# Antibody Fv design against a Proteinivorax DUF3343 domain-containing protein

Target sequence: MKKKLLITFPTTYDSIKAEEVLKQHDVSLRVRPVPREISSDCGLAIQCELDIEEQALRFLKENEVEVEGIHYI

Starting Fv, numbered sequentially along each chain: VH: EVQLVESGGVVVQPGGSLRLSCAASGFTFSDHFMSWVRQAPGKGLEWVSLISRKGYYTYYADSVKGRFTISRDNSKNSLYLQMSSLRAEDTALYYCASNRNDTFGNQPHGMDVWGKGTTVTVSS VL: DIQMTQSPSSLSASVGDRVTITCQASQVIDDDLNWYQQKPGKAPKLLIYDATNLHTGVPSRFSGSGSGTDFTFTISSLQPEDIATYYCQQADDYPWTFGPGTKVDIK

Computed backbone of the complex, before any changes:
Amino acid sequence: MKKKLLITFPTTYDSIKAEEVLKQHDVSLRVRPVPREISSDCGLAIQCELDIEEQALRFLKENEVEVEGIHYI
Amino acid sequence: EVQLVESGGVVVQPGGSLRLSCAASGFTFSDHFMSWVRQAPGKGLEWVSLISRKGYYTYYADSVKGRFTISRDNSKNSLYLQMSSLRAEDTALYYCASNRNDTFGNQPHGMDVWGKGTTVTVSS
Amino acid sequence: DIQMTQSPSSLSASVGDRVTITCQASQVIDDDLNWYQQKPGKAPKLLIYDATNLHTGVPSRFSGSGSGTDFTFTISSLQPEDIATYYCQQADDYPWTFGPGTKVDIK
Repeated sequence: MKKKLLITFPTTYDSIKAEEVLKQHDVSLRVRPVPREISSDCGLAIQCELDIEEQALRFLKENEVEVEGIHYI
Repeated sequence: EVQLVESGGVVVQPGGSLRLSCAASGFTFSDHFMSWVRQAPGKGLEWVSLISRKGYYTYYADSVKGRFTISRDNSKNSLYLQMSSLRAEDTALYYCASNRNDTFGNQPHGMDVWGKGTTVTVSS
Repeated sequence: DIQMTQSPSSLSASVGDRVTITCQASQVIDDDLNWYQQKPGKAPKLLIYDATNLHTGVPSRFSGSGSGTDFTFTISSLQPEDIATYYCQQADDYPWTFGPGTKVDIK
């Protein structure tokens, strides 16, 4: 079963901003390369707990961080 | 230097309540996830609970869910464990521990600083 | 919940011996596995974090290896001060869980 939320971003700038925003909201996260099975582009993704998906996306939207995709791993 | 000091452990009757405290010093408390770990007499270690740096997220062992509440006050460098509906099997030495963070402080790793523990005995 | 097992439950070895302890998780936990030492009457001490990383100040005779479900902790040359119980602990999924411990004694 899927255990973690993975958020991808259009640019590295967006991923860095997302990390800052989520850390400010006390979200536990790991920054990792986007898995090859999701995208062949070089990029960074944010991995976090499944149960905080709604909150995390809300925090990103409120701070005008653009999200590219949402994956479950 | 770096120190965690637990307090509040006493003998208490089954069904009773108790609040444990942990005072931190010698490091930036608010930068760390914090844990409680317990050890029953002659037994192994059991992780009890973890709290995020600002206290917004908490996690519990199944054996204590709904009965124990972890909290923190970063202005006082203090961690707490509110225990209620205590049972004989909650008898243990309770340790306060700080979690090692990754390079960016984004998630907890192993518990690298431990207190000496405070003893809770649940007995009629 | 992720169950952790350890083998052996206890062992005795001579000073200078190589000691190996294994730990197995009931499901894949990647490298989210820590090792602790607990001497009688003392708080646990972190030795190895994330399966292979030696914690600051820990002697180099201690090491860890493995990933996924099977992990190994090694003392390359057992010393008298290594008498302790050793625990593995997974930090991949809540609730975090410890193995049952391995008691290490000197012959």

All structures and binding outcomes here are computed predictions, with no experiment behind them.

## Trial 1

Light-chain A91K mutates a CDR-L3 residue with no persistent target contact. The binder's predicted hold on the target is essentially unchanged, and the starting design remains the baseline. The lysine makes no lasting contact either, which probably explains why it is tolerated.

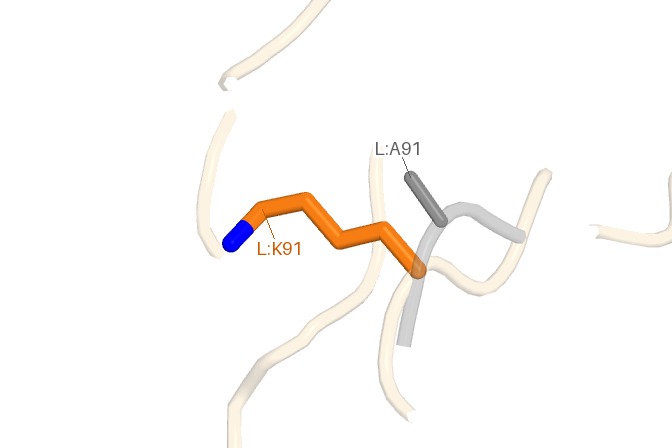
Light-chain A91K, with the old side chain gray and the new one orange; target residues, blue in other close-ups, are too distant to draw. The close-ups each come from a single predicted structure, whose polar contacts are dashed; the text goes by what most predictions agree on, which may be fewer bonds.

## Trial 2

Heavy-chain K54N and Y57D both fall in CDR-H2. K54 hydrogen-bonds to target D26 and the Q24 backbone, while Y57 rests against target D26, V27 and I52 and hydrogen-bonds to Q55. Predicted binding is lower than for the baseline, with no reliable pose. Trading a ring for a negative charge near D26 may hurt, though K54N could also contribute.

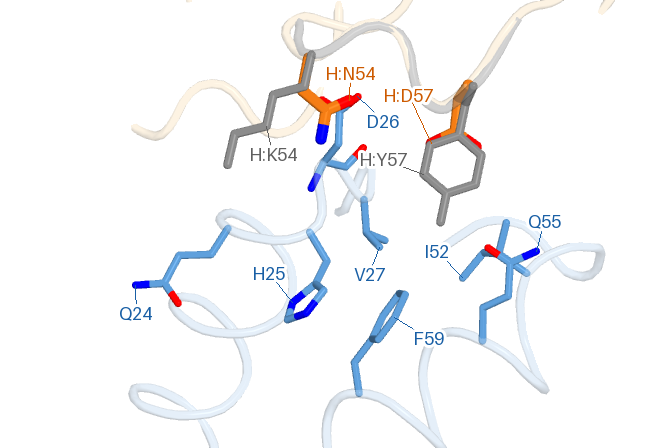
Heavy-chain K54N and Y57D, overlaid on the baseline pose near target Q24, D26, V27, I52 and Q55.

## Trial 3

Heavy-chain Y56M replaces a CDR-H2 ring that lies against target H25 and D26, at a position whose backbone hydrogen-bonds to D26. Predicted affinity is similar, and the baseline stays. Methionine loses H25 but keeps both interactions with D26, suggesting that the ring is dispensable.

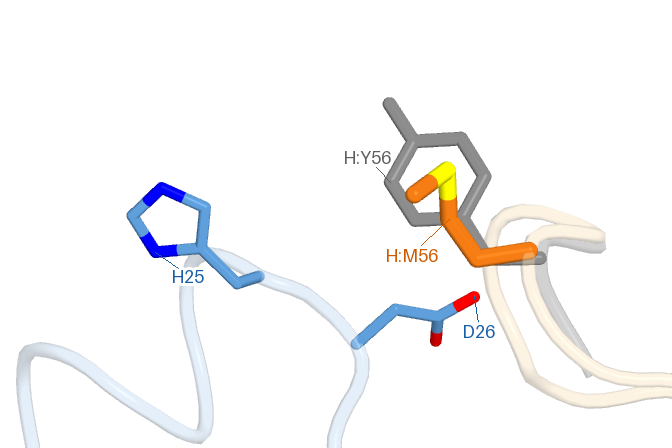
Heavy-chain Y56M beside target H25 and D26.

## Trial 4

Heavy-chain F33A, S52P and N106D come with light-chain Y94W. F33 touches target S28, S52 hydrogen-bonds to target D26, and Y94 grazes target E49. N106, in CDR-H3, hydrogen-bonds to target E19 and S28 and pairs backbones with L29.

The mutations make the modelled binder far less sticky, and its placement is uncertain. Lost packing, a missing hydroxyl and an acid facing E19 are all plausible causes.

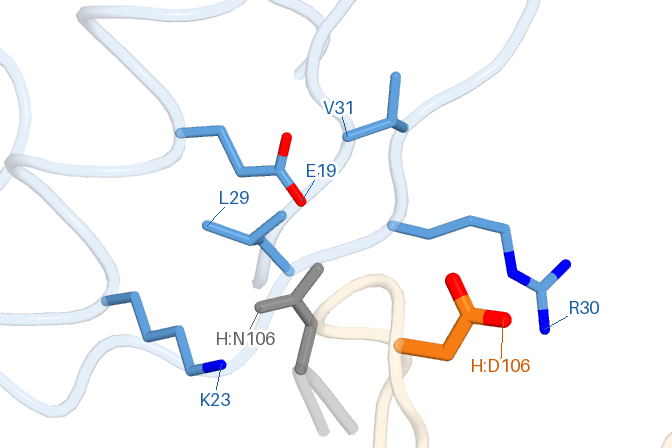
Heavy-chain N106D, overlaid on the baseline pose near target E19, K23 and L29.

## Trial 5

Heavy-chain Y57W and P108R replace the tyrosine covering target D26, V27 and I52 and a CDR-H3 proline that brushes target S28. The predicted result is a large loss in complex formation, without a dependable pose. Tryptophan may not reproduce tyrosine's fit and bond to Q55, or removing proline may loosen CDR-H3.

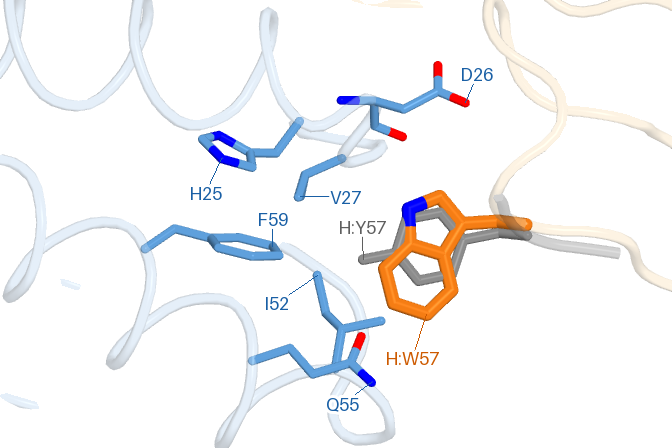
Heavy-chain Y57W among target D26, V27, I52 and Q55.

## Trial 6

Heavy-chain S52I alone replaces the CDR-H2 serine that hydrogen-bonds to target D26. Predicted binding is severely impaired, and no clear binding mode emerges. Isoleucine has no hydroxyl to offer the aspartate, and its branched bulk may also crowd the loop around it.

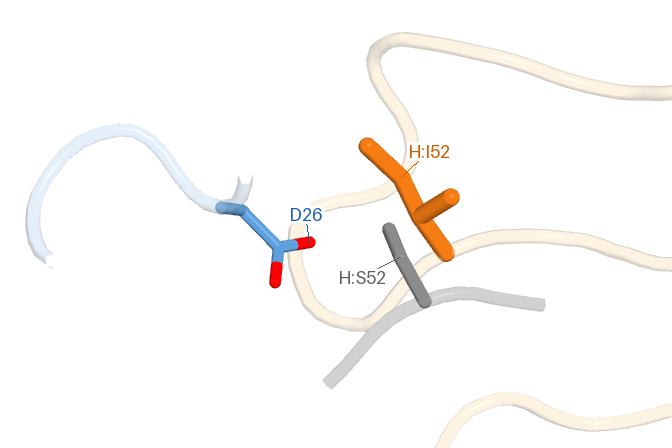
Heavy-chain S52I next to target D26.

## Trial 7

Heavy-chain N106K lengthens and charges the residue that bonds to target E19, S28 and L29. The predicted hold is weaker, and the complex cannot be placed reliably. Lysine might seem a good partner for E19, but it may be too long here or be repelled by nearby target K23.

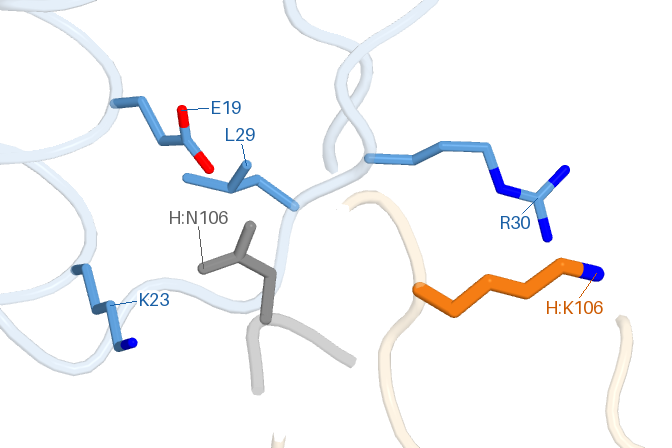
Heavy-chain N106K, overlaid on the baseline pose near target E19, K23 and L29.

## Trial 8

Heavy-chain N106S and Q107L join light-chain Y94Q and W96Y. N106 engages target E19, S28 and L29, and Q107 leans on target R30. Y94 only skims target E49, and W96 has no stable contact.

Predicted binding falls below the baseline, with the pose unresolved. The cause is unclear, since changes to either CDR3 loop could disturb the fit.

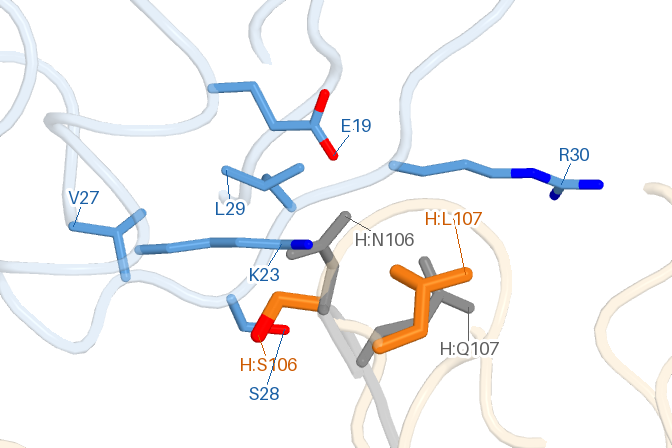
Heavy-chain N106S and Q107L near target E19, S28, L29 and R30.

## Trial 9

Heavy-chain G55L and D102Q replace a CDR-H2 glycine whose backbone bonds to target D26 and a CDR-H3 aspartate in marginal contact with target L29. Predicted affinity is much lower, with no trustworthy pose. Glycine permits turns that leucine strains, so the loop around D26 may distort, although D102Q is not ruled out.

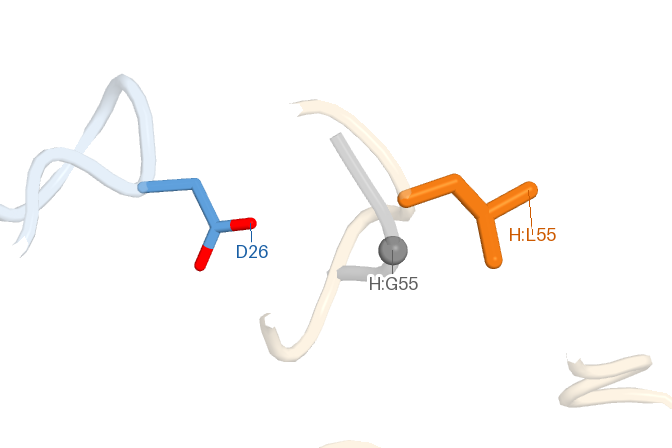
Heavy-chain G55L beside target D26.

## Trial 10

Heavy-chain Y57L, Y59H and P108L accompany light-chain D32Y. Y57 contacts target D26, V27, I52 and Q55, while Y59 and P108 lightly touch target E49 and S28, respectively. D32 forms a salt bridge with target R30.

The variant is predicted to be far less sticky, and its orientation is uncertain. Losing the Y57 ring or the salt bridge could each account for this.

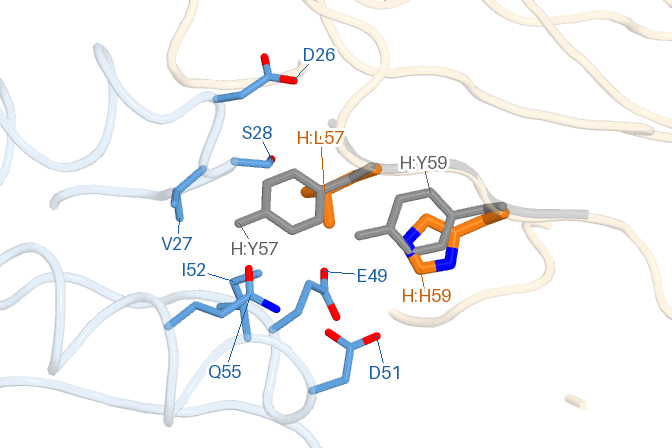
Heavy-chain Y57L and Y59H near target D26, V27, E49, I52 and Q55.

## Trial 11

Heavy-chain Q107R and light-chain Q27E put charges on a residue resting against target R30 and a CDR-L1 residue just reaching target K3. The prediction is a large gain in complex formation, and both mutations enter the baseline.

E27 forms a salt bridge with K3, while R107 lies along target L29 and R30. Charge pairing and broader packing may outweigh the repulsion between the arginines, but neither mutation is tested alone.

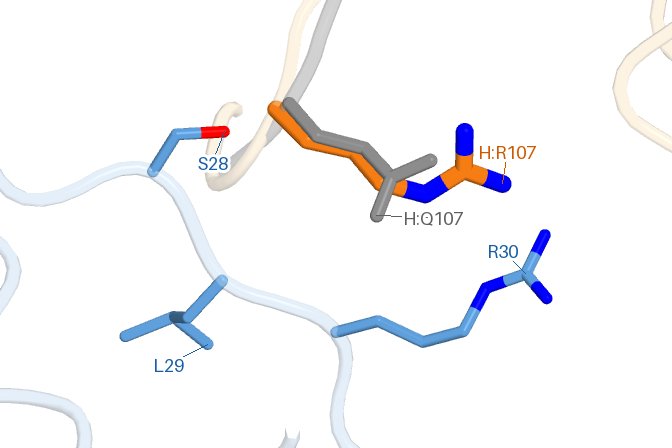
Heavy-chain Q107R beside target S28, L29 and R30.

## Trial 12

Light-chain D93F replaces a CDR-L3 aspartate that sits close to the like charge of target E49. Predicted binding is improved, and the mutation is carried forward.

F93 nestles against target K2, K3 and K4, and light-chain Y94 gains a backbone hydrogen bond to K2. The swap probably relieves repulsion while giving the lysines' long hydrocarbon stems a ring to lie against.

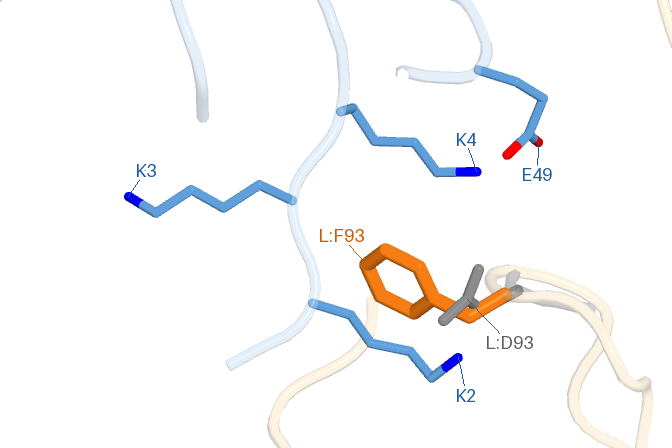
Light-chain D93F among target K2, K3, K4 and E49.

## Trial 13

Heavy-chain N106S and R107Q come with light-chain E27Q and D30M, undoing the trial 11 pair along the way. In the current baseline, N106 bonds to target E19 and L29, R107 adjoins target R30, E27 grazes target M1 and K2, and D30 forms a salt bridge with R30. The predicted hold is weaker, so the baseline stays.

S106 keeps the asparagine's contacts, and Q107 still touches R30. Q27 meets target M1 and K2, bonding to the K2 backbone, while M30 contacts target K4, Q47 and I73. The new contacts may not repay the removal of acids from beside a basic surface.

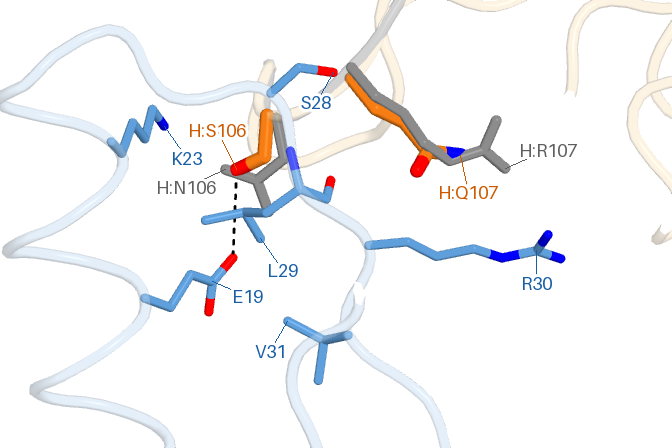
Heavy-chain N106S and R107Q near target E19, K23, L29 and R30.

## Trial 14

The heavy chain receives H32K, Y56H, N99H and N106S. H32 and N99 have no persistent target contacts, Y56 touches target D26 and bonds to it through the backbone, and N106 bonds to target E19 and L29. Predicted binding is higher, and this variant becomes the baseline.

H56 adds a side-chain hydrogen bond to D26. S106 gives up E19 but keeps the backbone pairing with L29 and now touches target K23. K32 and H99 make no lasting contacts. The extra bond to D26 is a plausible source of the gain, though it is not isolated.

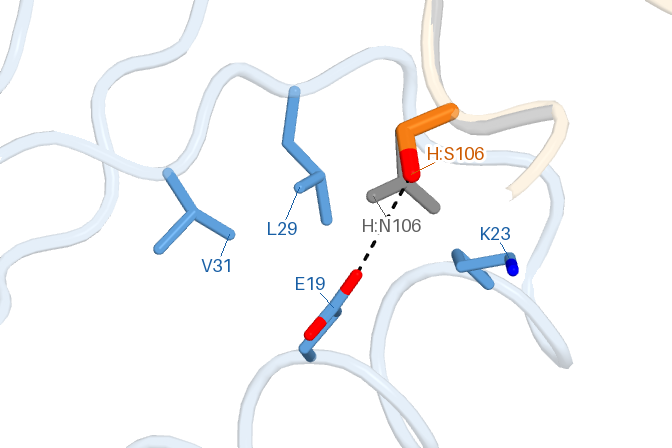
Heavy-chain N106S near target E19, K23, L29 and V31.

## Trial 15

Heavy-chain F33Y, S52G and R107G join light-chain F93L. The old residues contact target S28, D26, R30 and the K2–K4 stretch, respectively. Predicted affinity is far lower, with no reliable placement. Glycine adds no bulk at heavy-chain 52, so the missing hydroxyl is a suspect, as is reduced packing at heavy-chain 107 and light-chain 93.

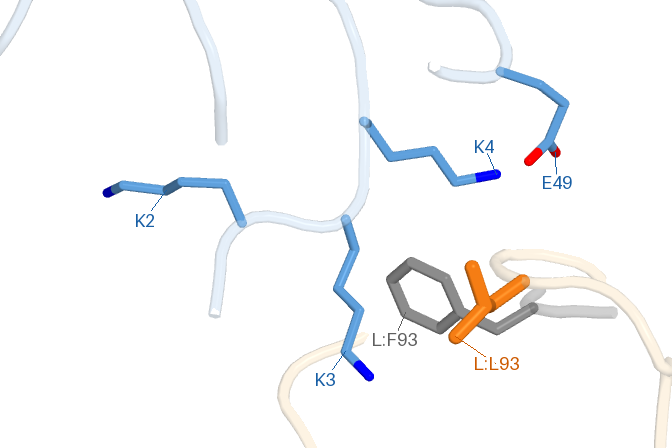
Light-chain F93L beside target K2, K3, K4 and E49.

## Trial 16

The heavy chain receives S52R, Y59F, F104L and S106A. S52 bonds to target D26, Y59 brushes target E49 and D51, F104 lacks a stable contact, and S106 sits against target K23 and L29.

The modelled binder becomes much less sticky, and its pose is unresolved. Arginine complements D26 in charge but may not fit in serine's place. The other mutations could share the blame.

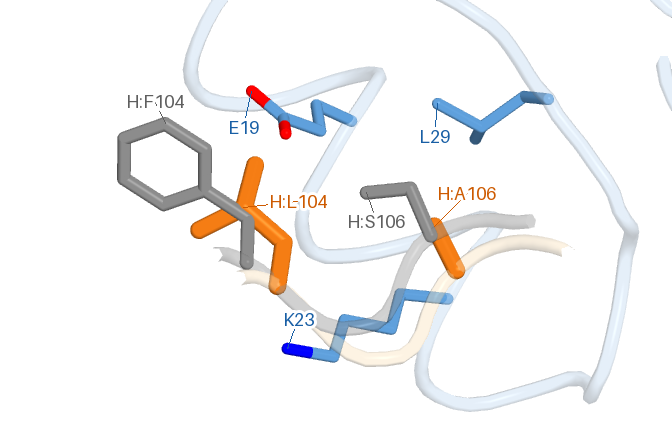
Heavy-chain S106A and F104L near target E19, K23 and L29.

## Final design

The best design is the trial 14 variant, with a confidently modelled interface and far stronger predicted binding than the start. It carries heavy-chain H32K, Y56H, N99H, N106S and Q107R, plus light-chain Q27E and D93F.

Final sequence: VH: EVQLVESGGVVVQPGGSLRLSCAASGFTFSDKFMSWVRQAPGKGLEWVSLISRKGHYTYYADSVKGRFTISRDNSKNSLYLQMSSLRAEDTALYYCASHRNDTFGSRPHGMDVWGKGTTVTVSS VL: DIQMTQSPSSLSASVGDRVTITCQASEVIDDDLNWYQQKPGKAPKLLIYDATNLHTGVPSRFSGSGSGTDFTFTISSLQPEDIATYYCQQADFYPWTFGPGTKVDIK

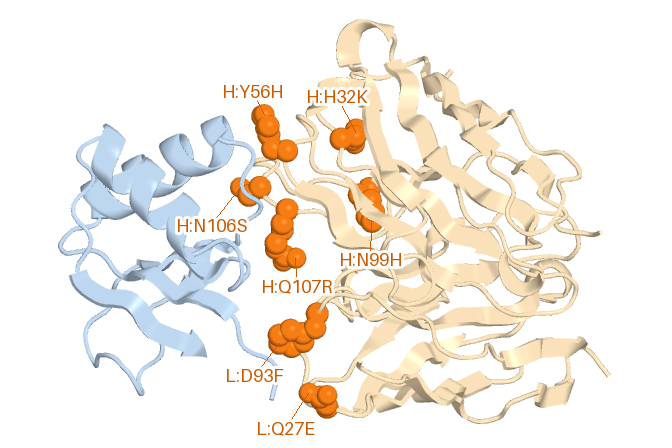
The final complex, with the target pale blue, the binder pale orange and mutated side chains as orange spheres.

## What the target wants

The predictions favor a CDR-H2 loop that surrounds target D26 with hydrogen bonds, from the heavy-chain S52 hydroxyl and the backbone of residues 53–56. Position 56 tolerates methionine, while histidine adds a bond. Heavy-chain G55 and Y57, the latter covering target V27 and I52, look worth keeping, although neither is mutated alone.

Along target S28–R30, the favored design keeps heavy-chain F33, a compact polar residue at 106 pairing backbones with L29, and arginine at 107. Light-chain acids, finally D30 and D31, meet target R30 and R32. At target K2–K4, the predictions favor light-chain F93, with D92 bonding to the K4 backbone. Light-chain E27 arrives with a large predicted gain, but its salt bridge does not persist.

The predictions argue most directly against replacing heavy-chain S52, against lysine at heavy-chain 106, and against aspartate at light-chain 93 beside target E49. More tentatively, they discourage removing the light-chain acids that face the target's basic residues.